User: The target is the S-Ena type endospore appendage from Bacillales: MKKLICIHRCVPINQKCDDTTTQTYFYVASNSNIKNPSGTITIINNSKSCTMHITVSNSVNGHEEIDVAPNSSFTAIVANIESVKILCKGQSNNDLYCTGSMQLDIHYTLMF
The starting design is a 78-residue minibinder: KNYDYLEIGFSSKHGVKVIIKVEDGKISLIRKYENDDSGIEKYFEEDVDDDYDAEDFLDLLEELIEKAFEILDEIDKQ

Structure prediction before any mutation:
Amino acid sequence: MKKLICIHRCVPINQKCDDTTTQTYFYVASNSNIKNPSGTITIINNSKSCTMHITVSNSVNGHEEIDVAPNSSFTAIVANIESVKILCKGQSNNDLYCTGSMQLDIHYTLMF
Amino acid sequence: KNYDYLEIGFSSKHGVKVIIKVEDGKISLIRKYENDDSGIEKYFEEDVDDDYDAEDFLDLLEELIEKAFEILDEIDKQ
Repeated sequence: MKKLICIHRCVPINQKCDDTTTQTYFYVASNSNIKNPSGTITIINNSKSCTMHITVSNSVNGHEEIDVAPNSSFTAIVANIESVKILCKGQSNNDLYCTGSMQLDIHYTLMF
Repeated sequence: KNYDYLEIGFSSKHGVKVIIKVEDGKISLIRKYENDDSGIEKYFEEDVDDDYDAEDFLDLLEELIEKAFEILDEIDKQ
């Protein structure tokens, strides 16, 4: 039996630019009988000065790290997603924020 | 066995997480405040042992994901 669950979620980002705190915005953990979701992740960085350091982990290839510069965006097609984490990088002694959004357009295939 | 372990988590704008967890024969929808296991709020819980119908389980999971998004929307309005 195979069923497809589609997820379309716009996740707002408002994260202090402290160079140290990594926040998890999406994650999936499961046993080997349930396949991790796949699809497209789009991250928009509306910060004028802080960089979003994105870590996308997957169950096949480990992880991929990408920097999204101020006033920039990034889109990736990702398979078998385990987590999406963001570290907001900039001057640690400033009250600045990474602001923006993450669009998840992913599908979850469940088989029994 | 088919409902052994599954955890799906989404973060709010404010760092509060909404989580769907399948563990120990139960499915639940919870809200967890960052860094505080004692701050867990449970919105739903149901037994989903090996006898639980597979189609009903998938329908329930879809429903709980939709409810999780409703909760996240409410949290983000605050």
How does it sit on the target?

Model: Every structure and outcome here is predicted, with no measurements involved. The binder's first strand pairs with a target strand, making backbone hydrogen bonds to target Y25, Y27 and A29. Binder L6, I8 and F10 meet a hydrophobic surface that includes target I7, F26, V28, I34 and Y108. The binder's helix covers target I5, L110 and F112 and forms salt bridges with target K3 and R9.

User: The first round changes the binder's I to W at position 8. What happens?

Model: Computed binding goes down. W8 keeps this strand position's contacts with target V28 and Y108 and also reaches target I7. The large ring may fit less comfortably despite touching more.

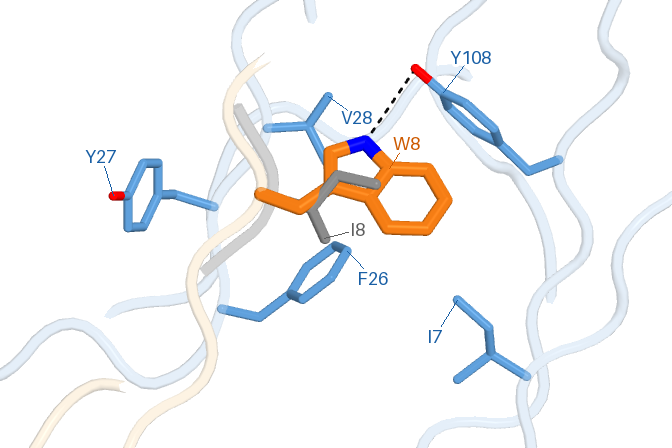
I to W at position 8, with the old side chain gray, the new one orange, and target residues including I7, V28 and Y108 blue. Each close-up shows one of several predicted models, with close polar atoms joined by dashes; a bond that most other predictions lack is treated as absent in the text.

User: What about G to A at position 9, K to R at position 17 and L to S at position 58?

Model: Together they send computed binding down. A9 and R17 both lean on target Y27, but in the helix, S58 keeps only target K3, losing L110 and F112. Lost hydrophobic contact is a plausible cause, though no mutation is isolated.

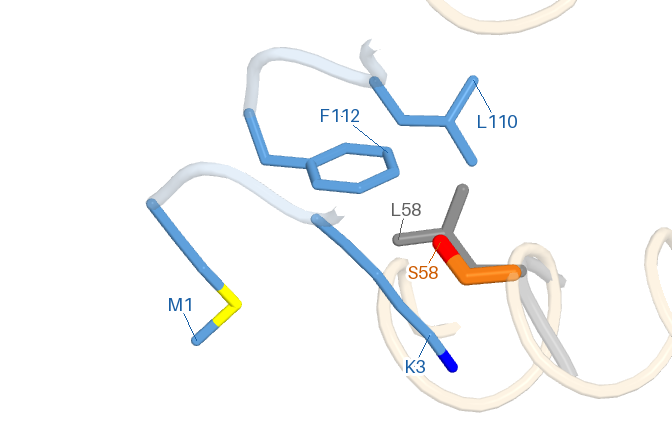
L to S at position 58, near target K3, L110 and F112.

User: And L to F at position 6, E to D at position 7 and S to F at position 11?

Model: Computed binding goes down sharply. The original strand residues touch target I34, Y27 and Y25, respectively. The variant cannot be placed reliably, so its contacts offer no explanation.

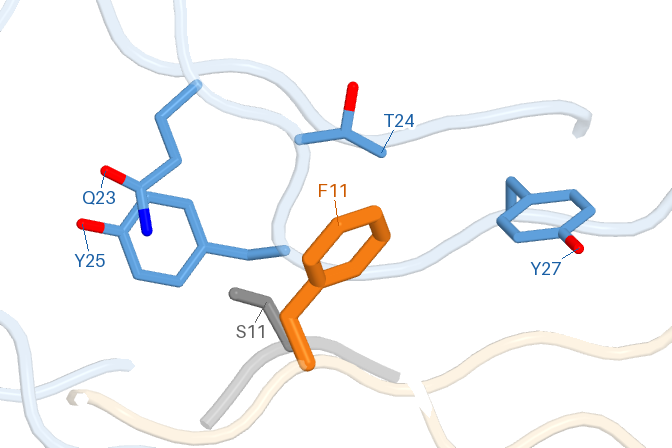
S to F at position 11, beside target Q23, T24, Y25 and Y27.

User: How do E to S at position 7, I to K at position 8 and S to G at position 11 fare?

Model: They take computed binding far down, and the pose is uncertain. Putting charged lysine where isoleucine meets target V28 and Y108 could be costly, but the other mutations may contribute.

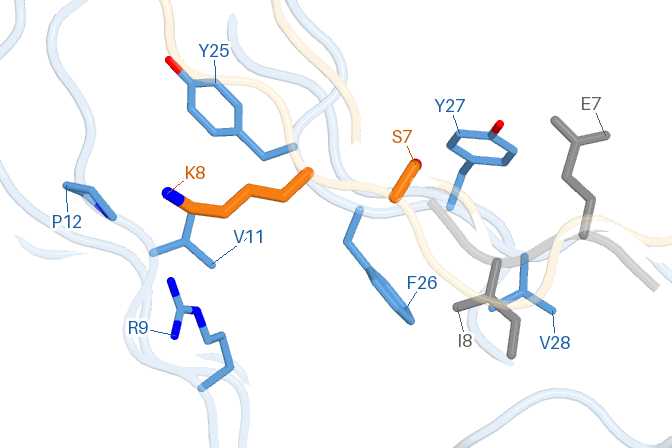
I to K at position 8 and E to S at position 7, overlaid on the earlier pose near target F26, Y27 and V28.

User: What follows from F to L at position 10 with E to Q at position 55?

Model: Computed binding goes a long way down, with no dependable pose. Binder F10 lies against target I7 and F26, whereas E55 only grazes target M1, so losing the aromatic ring seems the likelier cause.

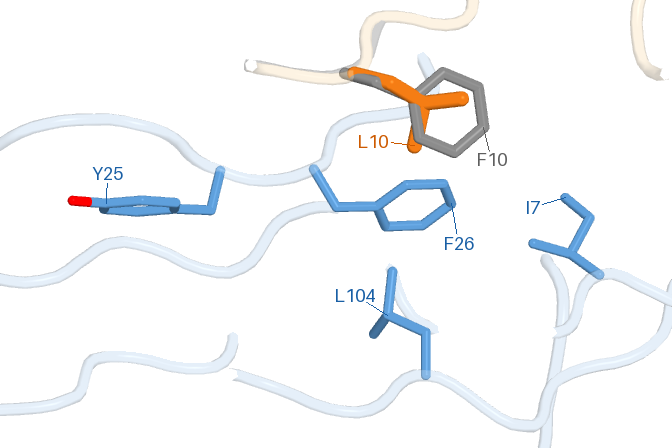
F to L at position 10, near target I7, F26 and L104.

User: Suppose the round has Y to D at position 5 and L to F at position 6.

Model: The pair brings computed binding down. F6 touches target S30 as well as I34, but D5 gives up tyrosine's packing against target A29 and S30 and its backbone bond to target N31. Binder D59 also loses its salt bridge to target K3.

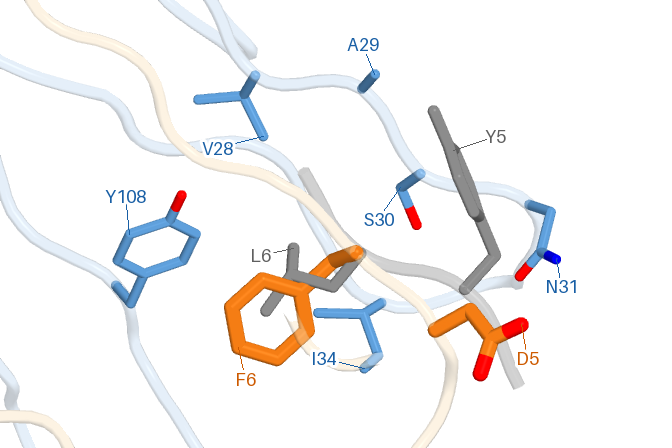
Y to D at position 5 and L to F at position 6, among target A29, S30, N31 and I34.

User: And Y to G at position 5?

Model: Computed binding goes up, making this the running best. G5 only skims target A29 and S30, while neighboring binder D4 gains a backbone hydrogen bond to target N31. Tyrosine is evidently dispensable here; glycine's flexibility may let the chain settle in a way aspartate does not.

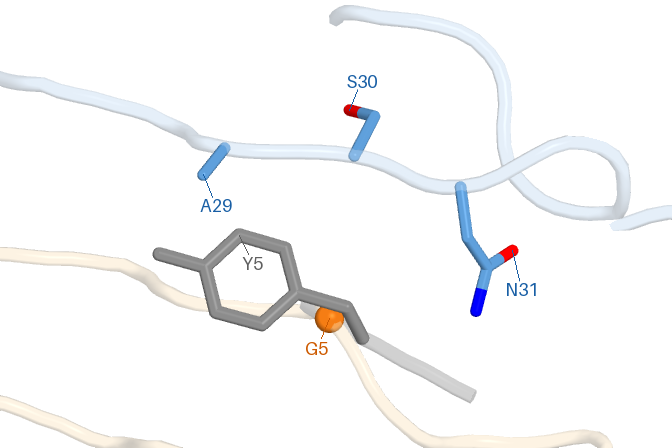
Y to G at position 5, beside target A29, S30 and N31.

User: On that design, what about L to F at position 6, E to L at position 7 and S to G at position 11?

Model: This combination moves computed binding up, and all three carry forward. F6 spans target I34 and Y108. L7 loses glutamate's hydrogen bond to target Y27 but still rests against the ring, a suitable partner for leucine. G11 retains only the backbone bond to target Y25. Binder I8 also gains contact with target F26 and V28. This round alone cannot divide the credit.

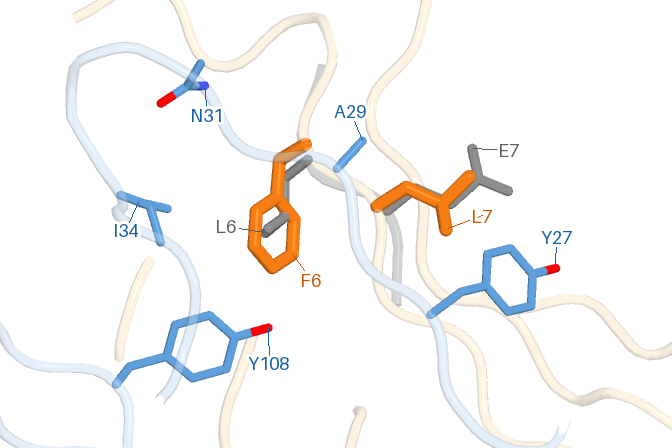
E to L at position 7 and L to F at position 6, with target Y27, I34 and Y108.

User: What do E to I at position 41 and L to V at position 58 do?

Model: Computed binding goes up, and both join the running best. V58 keeps target K3 and trades target L110 for I5, although binder D59 and E62 lose their salt bridges to K3. Position 41 has no stable target contact either way; isoleucine might support the binder's own strand. Either mutation could be responsible.

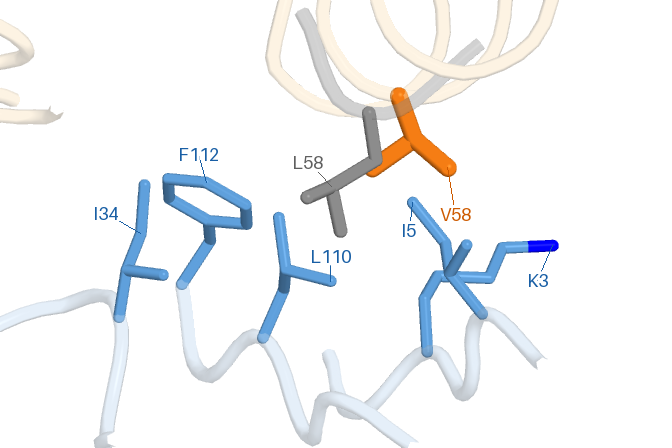
L to V at position 58, near target K3, I5 and L110.

User: How about S to P at position 12 with G to Q at position 15?

Model: Computed binding goes down steeply, and no trustworthy pose emerges. Both original residues merely brush the target around Q23, which suggests a backbone problem more than lost packing.

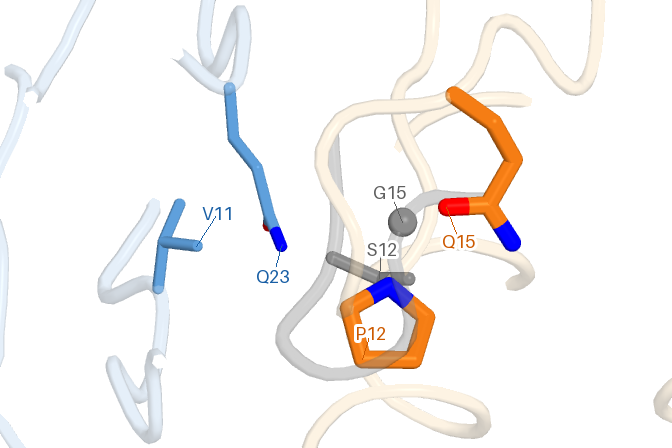
S to P at position 12 and G to Q at position 15, overlaid on the earlier pose beside target V11 and Q23.

User: And G to Q at position 9?

Model: It drives computed binding far down. Q9 keeps the backbone bond to target Y27 and adds packing there, but binder L7, I8 and F10 lose packing with target A29, V28 and I7, respectively. The added side chain seems to unsettle the strand.

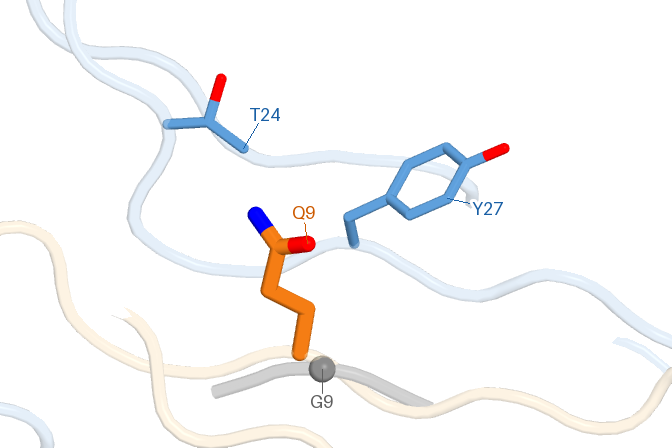
G to Q at position 9, beside target T24 and Y27.

User: What does N to Q at position 2 change?

Model: Computed binding holds about level, so the mutation is not kept. In this binder loop, Q2 turns glancing contacts with target N31 and N33 into backbone hydrogen bonds, without evident benefit.

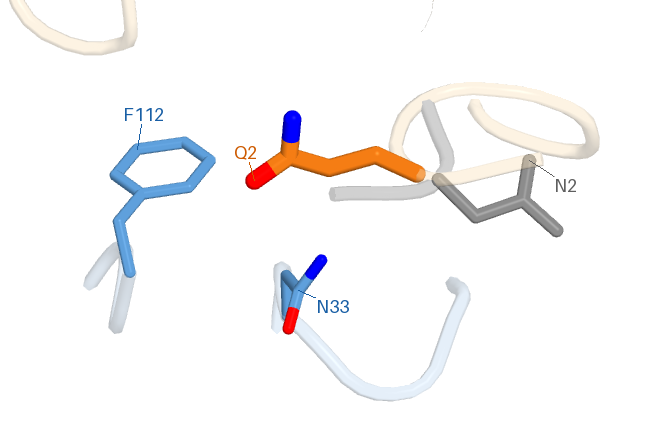
N to Q at position 2, near target N33 and F112.

User: What about F to L at position 6?

Model: With leucine restored, computed binding goes down. L6 holds target I34 but misses Y108, and binder I8 loses target F26 and V28. This single mutation supports phenylalanine here, probably for its longer reach.

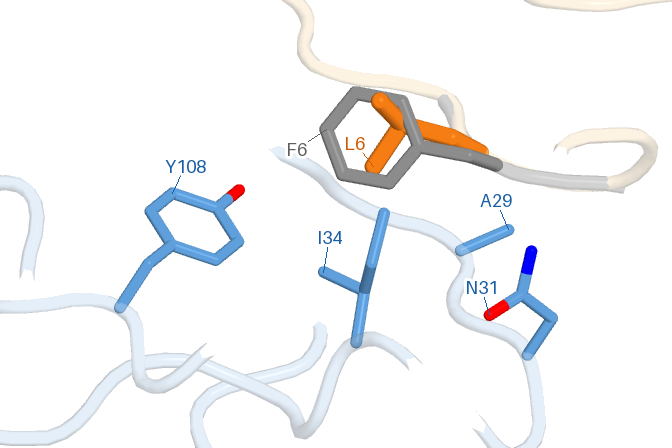
F to L at position 6, near target I34 and Y108.

User: Suppose S to P at position 12 and G to Q at position 15 come with A to P at position 54.

Model: Computed binding again goes far down. Binder A54 normally meets target M1 and F112, but this variant's placement is too uncertain to interpret. The other two mutations already produce a large drop without P54.

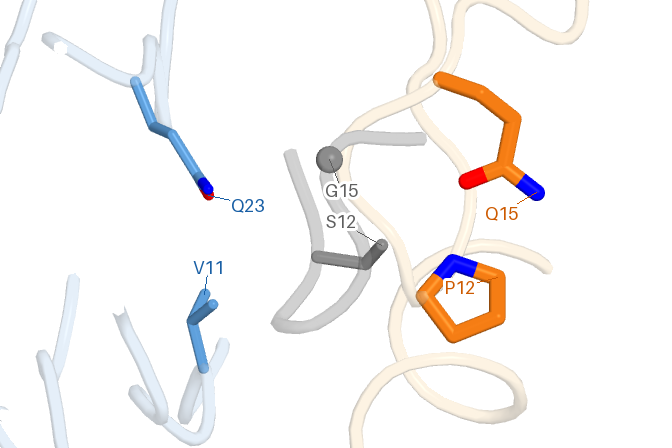
S to P at position 12 and G to Q at position 15, superimposed on the earlier pose near target V11 and Q23.

User: And G to Q at position 9 with E to D at position 66?

Model: Against the running best, computed binding goes down. Q9 again rests on target Y27 while binder L7 and F10 lose packing. In the helix, D66 forms a salt bridge to target R9 that E66 lacks, perhaps explaining the milder drop than with Q9 alone.

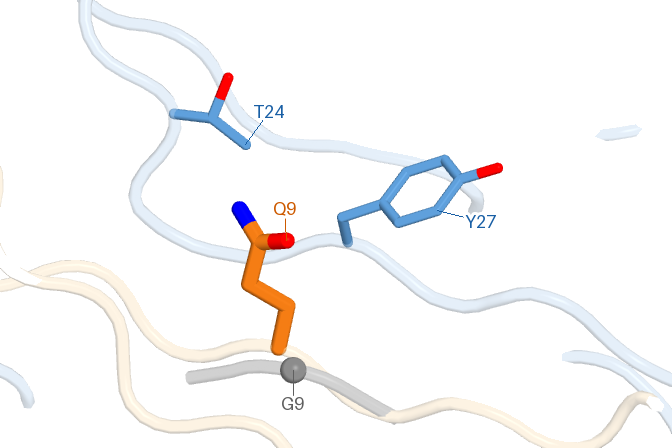
G to Q at position 9, with target T24 and Y27.

User: What does A to P at position 54 do alone?

Model: Computed binding is essentially unchanged, and alanine stays. P54 keeps target F112 but loses target M1, suggesting that the latter contact matters little.

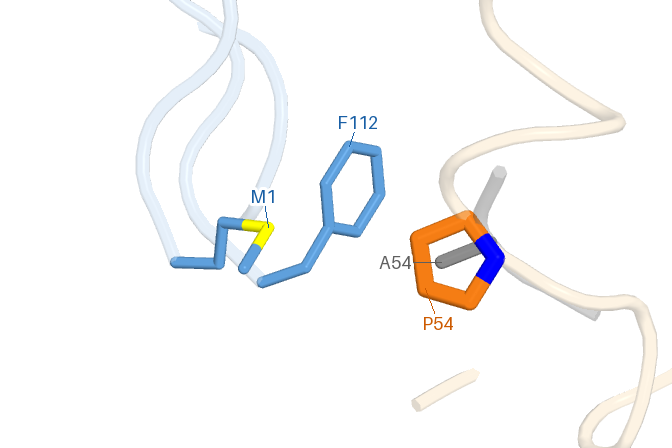
A to P at position 54, beside target M1 and F112.

User: And S to P at position 12 alone?

Model: That sends computed binding down sharply. P12 presses against target Y25, which serine only grazes, but binder L7, F10 and E34 lose packing with target A29, I7 and Q23, respectively. Proline's rigid backbone probably distorts the strand, which could also explain both combinations containing it.

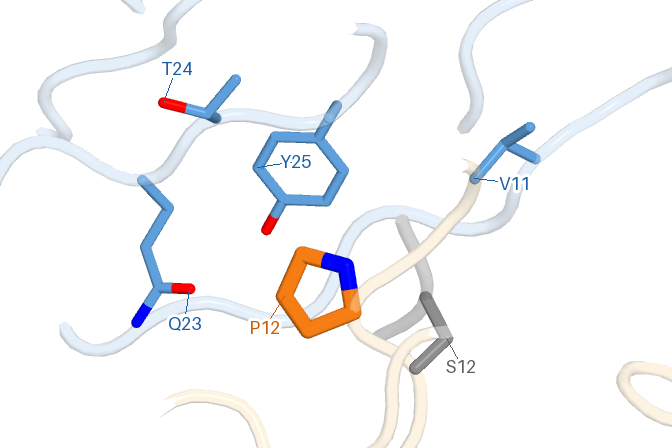
S to P at position 12, near target V11, Q23 and Y25.

User: Which design is best overall?

Model: The one carrying G5, F6, L7, G11, I41 and V58, whose computed binding is far up from the start: KNYDGFLIGFGSKHGVKVIIKVEDGKISLIRKYENDDSGIIKYFEEDVDDDYDAEDFVDLLEELIEKAFEILDEIDKQ

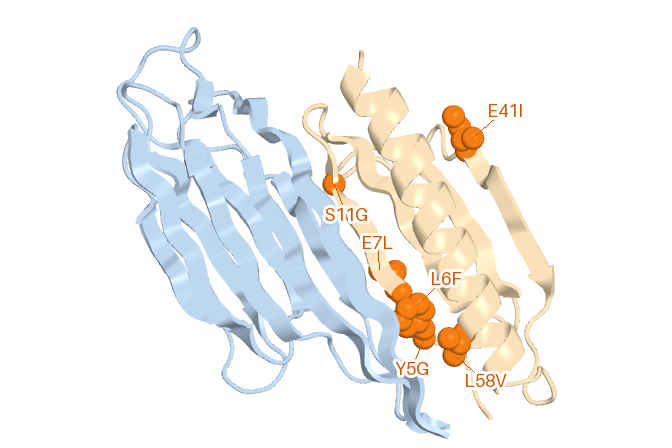
The whole final complex, with the target pale blue, the binder pale orange and side chains that differ from the start as orange spheres.

User: What does this target want from a binder?

Model: The predictions favor a strand paired with target Y25, Y27 and A29 and bearing hydrophobic side chains: F6 against target I34 and Y108, medium-sized I8 against target F26, V28 and Y108, and aromatic F10 against target I7 and F26. Glycine suits binder positions 5 and 9, while L7, G11, I41 and V58 are supported only in combinations.

In the best model, the helix offers nonpolar F57, V58, L61 and F69 to the surface around target I5, I7 and F112, and acidic D73 and D76 to target R9. The predictions argue against tryptophan at binder position 8, glutamine at 9 and proline at 12, each of which adds a local contact yet lowers computed binding.